# Reading an antibody interface with a sterol-binding protein, edit by edit

The starting design was an antibody Fv set against a helical patch and neighbouring strand of a sterol-binding protein from Nitrospirillum. Every structure and every effect on binding described here was computed, not measured.

Target: MVSVEDFIESVVGKLKTAIAAKPAPAKSLKIKIKDVGVVLANAATVEAQEGAADTVITVSRSDFENLASGKLNPQMAYLQGKIKIEGDPAAALQWLPFIQGKVS

Starting design: VH: QVQLVESGPALVKPTQTLTLTCSFSGFSLTTPLSIVSWIRQPPGKALEWLALILGNDFKVYSSSLKTRLTISKDTSKSQVVLTMTNMDPVDTATYYCARNLVDPYTGPQWIALWGRGTLVTVSS VL: QPVLTQPPSASGTPGQRVTISCSGSSSVLGGDFVSWYQQVPGTAPKLLIYGSSSRASGVPDRFSGSKSATSASLAISGLQSEDEADYYCAAPDKNSENLGVFGGGTKLTVL

The two are predicted to dock like this:
């Protein structure tokens, strides 16, 4: 288990790499990872800070890790209550390949 | 006004395949997170969830029954179809279709509105 | 297989408060995702409570839901004769594809 700081930096880095390979979804995303922190992605900008976003995902660290690795199907996670989505669920789903690093 | 109506055979012989149709109105399965479920209840026994389908065609089946169940939809007809293979007398139950709702703020999904149910008897 | 356990029966007299419990593992009760259903014999179930404590539209405020880590409760205050029915809790299982785990049901008798 990496530190909270290293974990957040890894999430930010992976999203930046993905956005460099493929343009980000039009609607902005905020990921609230319980007991860890917040990642805000808006167009080409990814930051480890609070802010406004068009859609907000709330998830535990372990569930986020499983989503990111592909061990957890996002629609199943939503139906099981593992992720909470505020705003447009379709917009949140557009970000999934970027979270998983599957955009190239 | 949302309505769901189950239709299908009242009597099925053991080993036959059951096909049930849910005809609904007052909502559409064209939106990705619209949900229809099937639930059954053997006479005098508890409710048992069987399967659900989302408007984007994502499907989930009860783990104990998944090898016997197939769920599908015809959005243009506002219908959901459940098929259950290899029927046995223990599968005698009232079968319900239902609409689930999702609240992104308070929780995942729950069964908000139930059809009237259709009794299926499996007897040799 | 995850299980939600309810007492098979409960009873009360008109005007009393009755509670119906629903217990299970954290995989089904760890979140605030419990729903409660009323089923009058011979009829389809009807939603009472969702999100562990939110009343469905048209449900009187004498019905209330609450939850602790491994238990959920449905409370019915001011018990009325028409409350005589079967009551089911349900929740999704976080560890499997079983998205609608139901309790065994509680038959409520109004004396």
């Amino acid at each position: 288990m990496v530190s909270v700081e290293d974990f957040i930096e890894s999430v930010v880095g992976k999203l930046k790499t993905a956005i460099a390979a493929k343009p980000a979804p039009a609607k902005s995303l905020k990921i609230k990872i319980k007991d860890v922190g917040v990642v805000l992605a808006n167009a080409a900008t990814v930051e480890a800070q609070e802010g406004a976003a068009d859609t907000v995902i709330t998830v535990s660290r372990s569930d986020f890790e499983n989503l990111a690795s592909g061990k957890l199907n996002p629609q199943m996670a939503y139906l099981q209550g593992k992720i909470k989505i505020e705003g447009d669920p379709a917009a949140a789903l557009q970000w999934l390949p970027f979270i998983q690093g599957k955009v190239s | 006004q949302v309505q769901l109506v189950e239709s299908g055979p009242a009597l099925v012989k053991p080993t036959q395949t059951l096909t049930l149709t849910c005809s609904f109105s007052g909502f559409s399965l064209t939106t990705p997170l619209s949900i229809v479920s099937w639930i059954r209840q053997p006479p005098g026994k508890a409710l048992e969830w069987l399967a659900l389908i989302l408007g984007n065609d994502f499907k989930v089946y009860s783990s104990s029954l998944k090898t016997r169940l197939t769920i599908s939809k015809d959005t243009s007809k506002s219908q959901v179809v459940l098929t259950m293979t290899n029927m046995d007398p223990v599968d005698t139950a009232t079968y319900y279709c239902a609409r689930n709702l999702v609240d992104p703020y308070t929780g995942p999904q729950w069964i908000a509105l139930w059809g009237r149910g259709t009794l299926v008897t499996v007897s040799s | 297989q995850p299980v939600l356990t309810q007492p098979p029966s409960a009873s009360g007299t008109p005007g009393q408060r009755v509670t119906i419990s629903c217990s299970g593992s954290s995989s089904v009760l760890g979140g605030d995702f419990v729903s409660w259903y009323q089923q009058v014999p011979g009829t389809a179930p009807k939603l009472l409570i969702y999100g562990s404590s939110s009343r469905a539209s048209g449900v009187p405020d004498r019905f209330s839901g609450s939850k602790s880590a491994t238990s959920a409760s449905l409370a019915i205050s001011g018990l009325q004769s028409e409350d005589e029915a079967d009551y089911y809790c349900a929740a999704p299982d976080k560890n499997s594809e079983n998205l609608g785990v139901f309790g065994g049901g509680t038959k409520l008798t109004v004396l």

Numbering runs sequentially along each chain. Antibody residues carry HC (heavy chain) or LC (light chain), and unprefixed residues belong to the target.

HC F58 lay across N73, Q75, M76 and L79, with HC L54 also on L79, HC V60 on M76 and HC N56 hydrogen-bonded to Q75. HC L33 touched P89, while CDR-H3 ran past Y78, L79, G81 and E86. LC L99 rested on M76, L79 and Q80, and the CDR-L3 backbone hydrogen-bonded to Q80 and K82. This design was the first lead.

## 1. HC Y105E and LC K94R/S96T

HC Y105 had packed against E86, while LC K94 and LC S96 bonded through their backbones to K82 and Q80, respectively.

Predicted binding was essentially unchanged, so the starting design remained the lead. HC E105 only grazed K84. LC R94 added a backbone bond to Q80, and LC T96 kept the existing one. A small gain may have offset the lost aromatic packing, or neither may have mattered much.

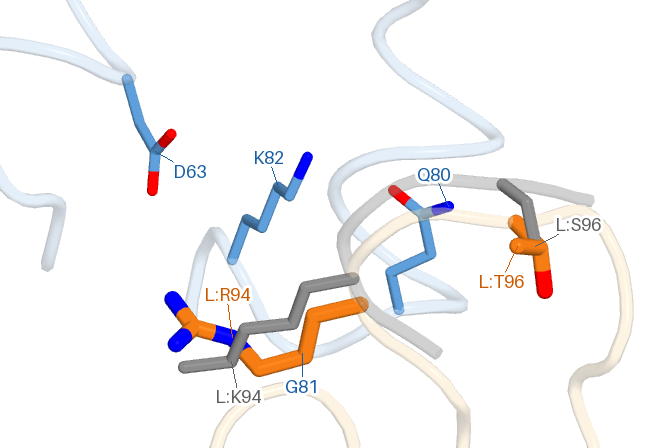
LC K94R/S96T near Q80, G81 and K82, with old side chains gray, new ones orange and target residues blue. Each close-up shows one of several predicted models, with close polar atoms joined by dashes; the text counts only contacts that most of the models share.

## 2. HC Y105W/P108K and LC L99Y

HC Y105 lay on E86, HC P108 on L79 and G81, and LC L99 on M76, L79 and Q80.

This candidate was predicted to weaken binding greatly. HC W105 kept E86 and formed a backbone bond with I85, but HC K108 found no lasting partner and LC Y99 retained only L79. HC N56 also lost Q75. Tyrosine may have fitted the helix less well than leucine, though the edits were not separated.

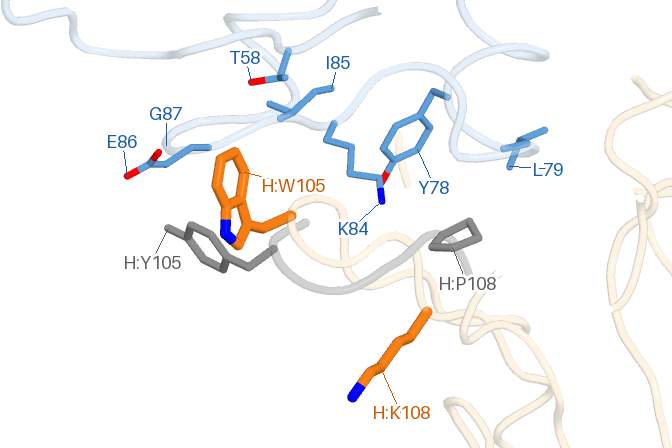
HC Y105W/P108K with Y78, L79, K84, I85 and E86.

## 3. HC L52A/L54G/V60I

In CDR-H2, HC L52 brushed L79, HC L54 packed against it, and HC V60 touched M76.

The modelled interface deteriorated sharply. HC I60 still met M76, but HC A52 and HC G54 no longer held the target, and HC F58 slipped off L79. Shortening both leucines probably stripped away the nonpolar surface that buried L79.

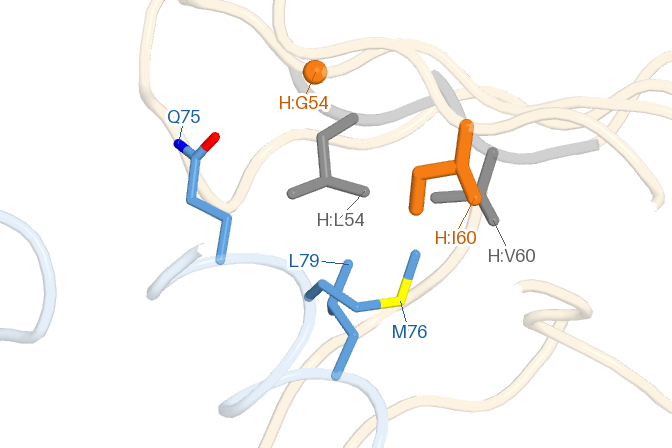
HC L54G/V60I beside Q75, M76 and L79.

## 4. HC L54Y/F58S/Y105I

HC L54 had contacted L79, HC F58 the stretch from N73 to L79, and HC Y105 the strand residue E86.

These edits were predicted to impair binding severely. The candidate could not be placed reliably on the target, leaving no contacts to interpret. Serine offers little of phenylalanine's broad nonpolar face, which is one plausible cause.

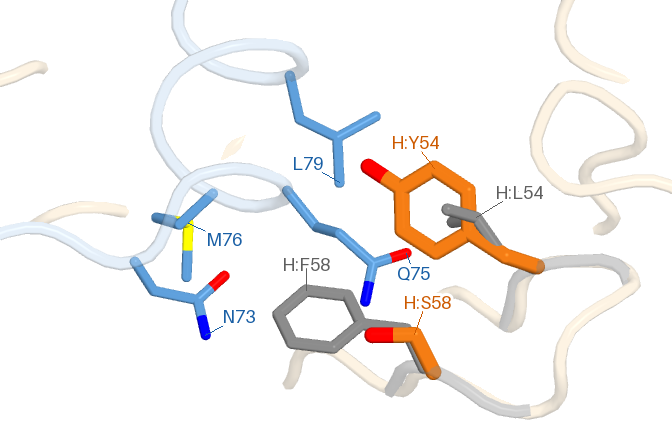
HC L54Y/F58S laid onto the earlier design's pose, beside N73, Q75, M76 and L79.

## 5. HC P108T and LC K94R/S96T

HC P108 sat against L79 and G81. The light-chain pair from candidate 1 returned, replacing residues whose backbones held K82 and Q80.

The combination was predicted to strengthen binding and became the current lead. LC R94 bonded through its backbone to Q80 and K82 and reached the Q80 backbone with its side chain, while LC T96 kept its bond. HC T108 made no persistent contact, yet HC P104 gained a backbone bond to Y78, and HC Y105 one to I85.

Since the light-chain pair had brought no net gain alongside HC Y105E, replacing the rigid proline may have helped CDR-H3 settle against the strand. No candidate tested that edit alone.

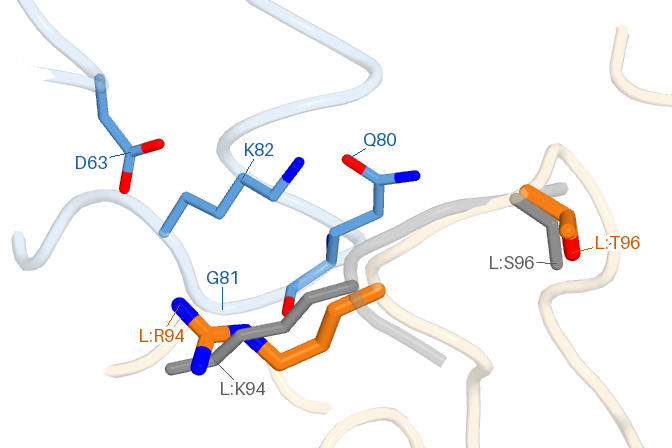
LC K94R/S96T beside Q80, G81 and K82.

## 6. HC N56S/Y105E and LC L29I

In the current lead, HC N56 hydrogen-bonded to Q75, and HC Y105 lay along K84, I85 and E86. LC L29 had no regular contact with the target.

The modelled interface improved, and these edits were carried forward with those of candidate 5. HC S56 preserved the Q75 bond, HC E105 made a backbone bond to K84, and LC I29 stayed clear of the target. Elsewhere, HC P32 gained P89 and L93, and HC L33 gained I85, although HC P104 lost its Y78 bond. Closer nonpolar packing by CDR-H1 may explain the improvement, but which edit produced it was unclear.

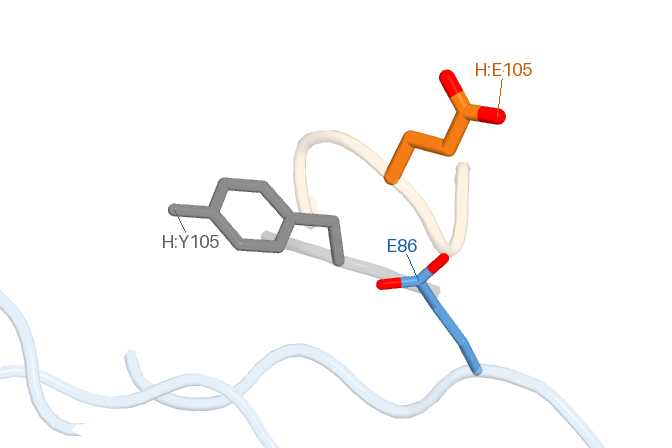
HC Y105E near E86, with the old binder laid onto the new pose.

## 7. HC F58V and LC P92R/R94E

HC F58 covered N73, Q75, M76 and L79. LC P92 skimmed L79, and the LC R94 backbone held Q80 and K82.

Binding was predicted to weaken substantially. The antibody shifted, HC V58 lost M76 and L79, LC E94 lost the backbone bonds, and CDR-H1 gave up its recent gains. LC R92 did bond to the backbones of L79 and Q80, but this apparently could not repay the losses.

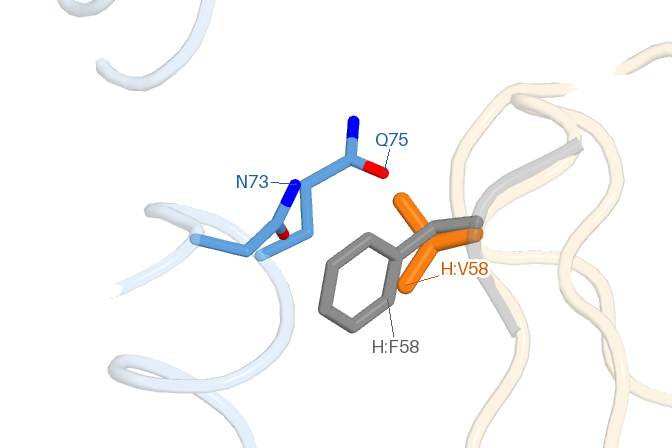
HC F58V near N73 and Q75, with the old binder laid onto the new pose.

## 8. HC L52K/F58I/P104Y

HC L52 now packed on L79, next to the broad contact made by HC F58, and HC P104 rested on E86.

The prediction was for severely impaired binding, with no trustworthy placement on the target. Burying a charged lysine against L79 would be costly, and isoleucine lacks a flat ring, but both explanations remained conjecture.

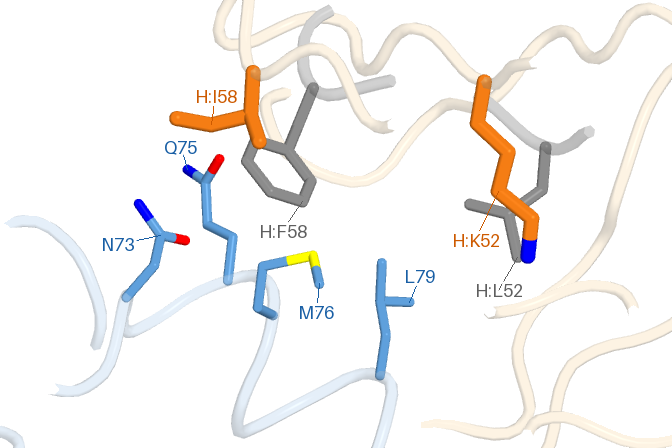
HC L52K/F58I with N73, Q75, M76 and L79.

## 9. HC L54V/F58L and LC T96E

HC L54 and HC F58 both touched Q75 and L79, with the ring also reaching N73 and M76. LC T96 made a backbone bond to Q80.

This set was predicted to weaken binding. HC V54 kept only Q75, and HC L58 kept Q75 and M76, while LC E96 preserved the backbone bond. HC V102 picked up L79, but CDR-H1 lost packing. The smaller CDR-H2 side chains seemed too short to reach L79, despite being hydrophobic.

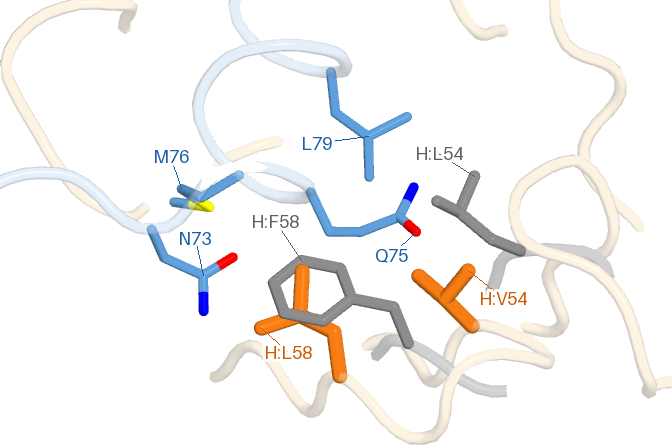
HC L54V/F58L beside N73, Q75, M76 and L79.

## 10. HC L33F/S56A and LC D93K

HC L33 nestled among Y78, I85, P89 and L93. HC S56 bonded to Q75, and LC D93 lightly touched Q80.

The modelled interface deteriorated. HC F33 kept the leucine's partners, but HC A56, lacking a hydroxyl, lost the Q75 bond. LC K93 left the target, and neighbouring LC R94 lost its backbone bonds, although LC N95 gained a bond to K82. The net loss of polar contacts was the likeliest cause.

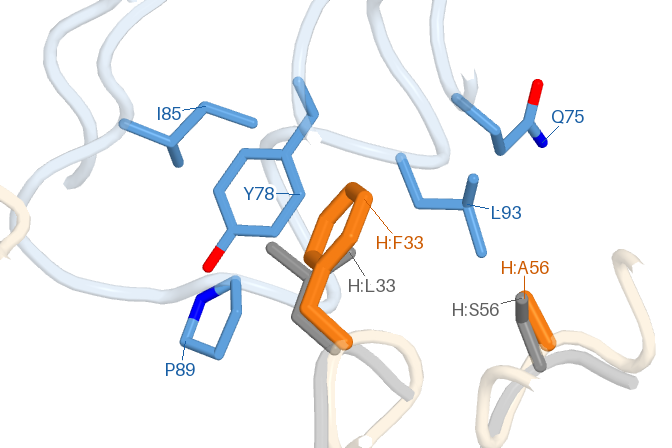
HC L33F/S56A among Q75, Y78, I85, P89 and L93.

## 11. HC T106M/G107L and LC T96L

HC T106 and HC G107 made only glancing contact with K84, and the glycine also with G81. LC T96 held Q80 through its backbone.

A large weakening of binding was predicted. HC L107 packed on G81 and K84, HC M106 found no stable contact, and LC L96 kept the bond. However, HC E105 lost K84, and CDR-H1 loosened at I85 and P89. Glycine permits backbone shapes that leucine cannot easily adopt, so the loop may have been distorted.

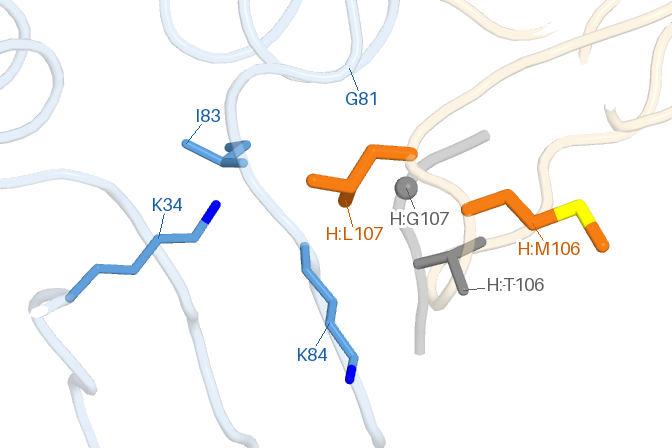
HC T106M/G107L near G81, I83 and K84.

## 12. HC L52E and LC R94N/L99W

HC L52 and LC L99 both met L79, the latter also touching M76. LC R94 was bonded to Q80 and K82.

These changes were predicted to impair binding heavily, and no dependable complex emerged. An acid beside L79 or a bulky tryptophan against the helix could each have been disruptive, but there were no contacts to tell them apart.

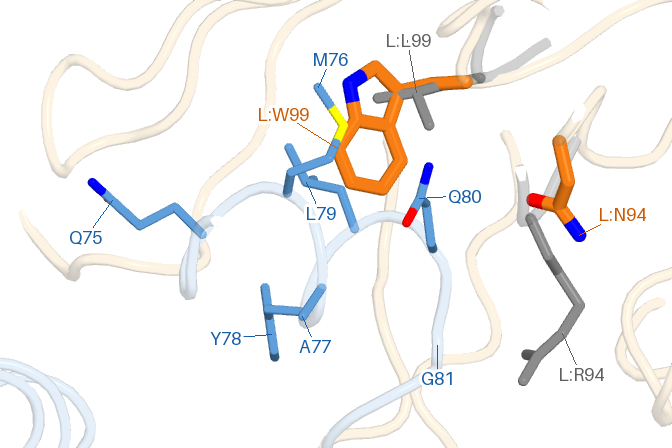
LC R94N/L99W laid onto the earlier design's pose, near M76, L79, Q80 and G81.

## 13. HC P32F and LC P92Y/T96N

HC P32 lay on P89, A90 and L93, LC P92 grazed L79, and the LC T96 backbone bonded to Q80.

The candidate was predicted to weaken binding. HC F32 added Y78, LC Y92 bonded to the L79 backbone, and LC N96 kept Q80. Meanwhile, HC L33 lost I85 and L93, and HC I35 lost L79. The new rings may have won their contacts by displacing better-fitting ones.

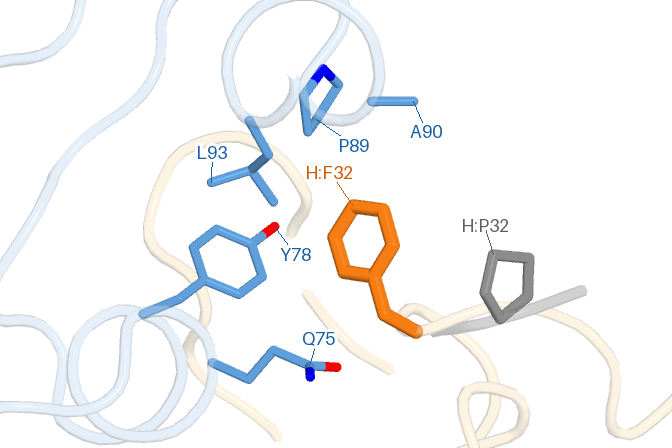
HC P32F near Y78, P89, A90 and L93, with the old binder laid onto the new pose.

## 14. HC F58T/Q109L and LC R94Q

HC F58 spanned N73 to L79, HC Q109 hydrogen-bonded to the L79 backbone, and LC R94 held Q80 and K82.

Here the modelled interface deteriorated markedly. HC T58 offered only a hydrogen bond to Q75, and HC L109 lost touch with the target. LC Q94 reached the Q80 backbone with its side chain but lost the earlier backbone bonds, and CDR-H1 packing thinned. A new polar bond was probably poor compensation for the ring's coverage.

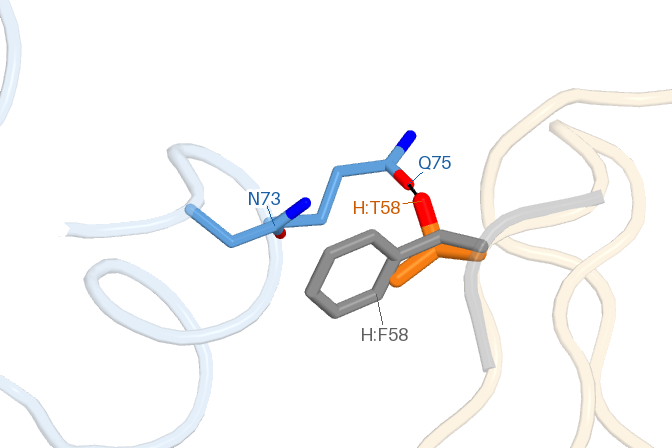
HC F58T beside N73 and Q75, with the old binder laid onto the new pose.

## 15. HC T31V/F58V and LC R94K

HC T31 just reached P89, while HC F58 covered the helix around M76 and LC R94 bonded to Q80 and K82.

Predicted binding weakened sharply. The antibody moved, leaving HC V58 on Q75 alone, HC V31 out of contact and LC K94 merely brushing the target. HC P32 lost P89, A90 and L93. Lysine had made a backbone bond here in the starting design, so suspicion fell mainly on HC F58V, which had also accompanied a shift in candidate 7.

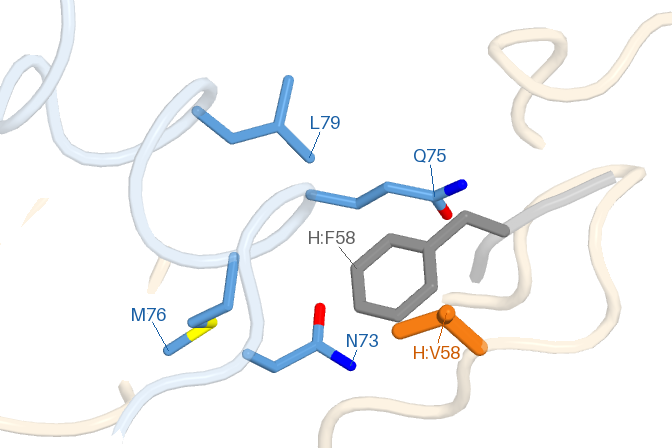
HC F58V with N73, Q75, M76 and L79.

## 16. HC P104G and LC F33Y/R94Q

HC P104 packed against E86 and LC F33 against G81, with LC R94 bonded to Q80 and K82.

Binding was predicted to stay about level, and the current lead was retained. HC G104 only skimmed the strand, and HC E105 traded its K84 bond for packing on E86. LC Y33 added a bond to the G81 backbone, while LC Q94 kept the backbone bonds. Arginine therefore seemed dispensable, and LC R94Q alone was unlikely to explain candidate 14.

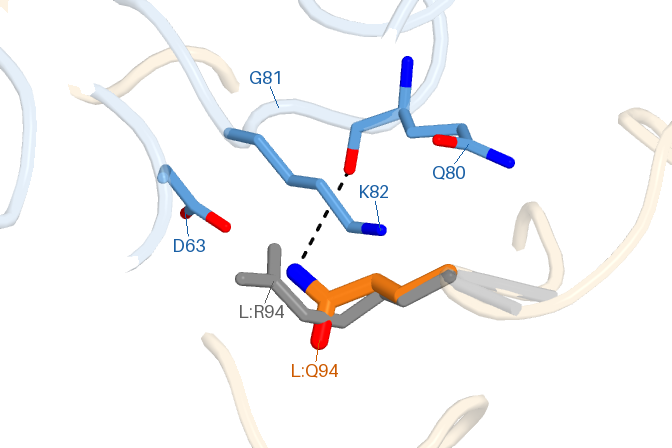
LC R94Q beside Q80, G81 and K82.

## What this target wants from a binder

The best design was candidate 6, carrying HC N56S/Y105E/P108T and LC L29I/K94R/S96T. It was confidently placed on the target and predicted to bind far more strongly than the start.

Final design: VH: QVQLVESGPALVKPTQTLTLTCSFSGFSLTTPLSIVSWIRQPPGKALEWLALILGSDFKVYSSSLKTRLTISKDTSKSQVVLTMTNMDPVDTATYYCARNLVDPETGTQWIALWGRGTLVTVSS VL: QPVLTQPPSASGTPGQRVTISCSGSSSVIGGDFVSWYQQVPGTAPKLLIYGSSSRASGVPDRFSGSKSATSASLAISGLQSEDEADYYCAAPDRNTENLGVFGGGTKLTVL

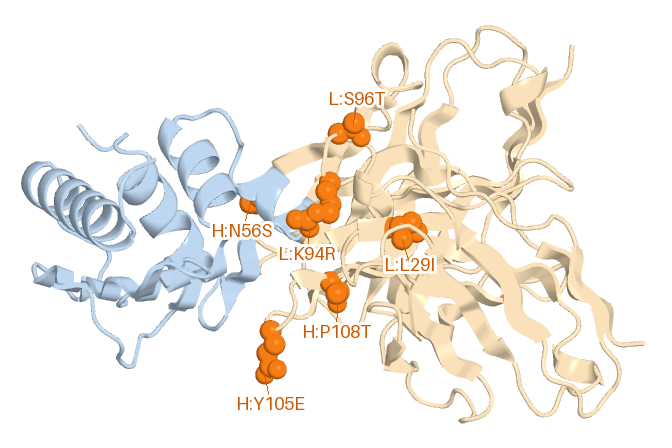
The final complex, with the target pale blue, the binder pale orange and side chains that differ from the start as orange spheres.

The predictions favored a close-fitting hydrophobic cover for M76 and L79: phenylalanine at HC 58 and leucines at HC 52, HC 54 and LC 99. Every candidate that changed one of these fared worse, though always with other edits present. A second nonpolar patch, formed by Y78, I85, P89, A90 and L93, was well served by HC P32 and HC L33.

Around these patches, the predictions favored a hydrogen-bonding side chain at HC 56 for Q75, glutamine at HC 109 for the L79 backbone, and a CDR-L3 backbone positioned to meet Q80 and K82. Arginine or glutamine could serve at LC 94, and the bond from LC 96 survived every replacement tried.

They argued against shrinking or charging the residues around L79, and against adding bulk at LC 92, LC 99 or HC G107, where new contacts, when they appeared, came with losses elsewhere.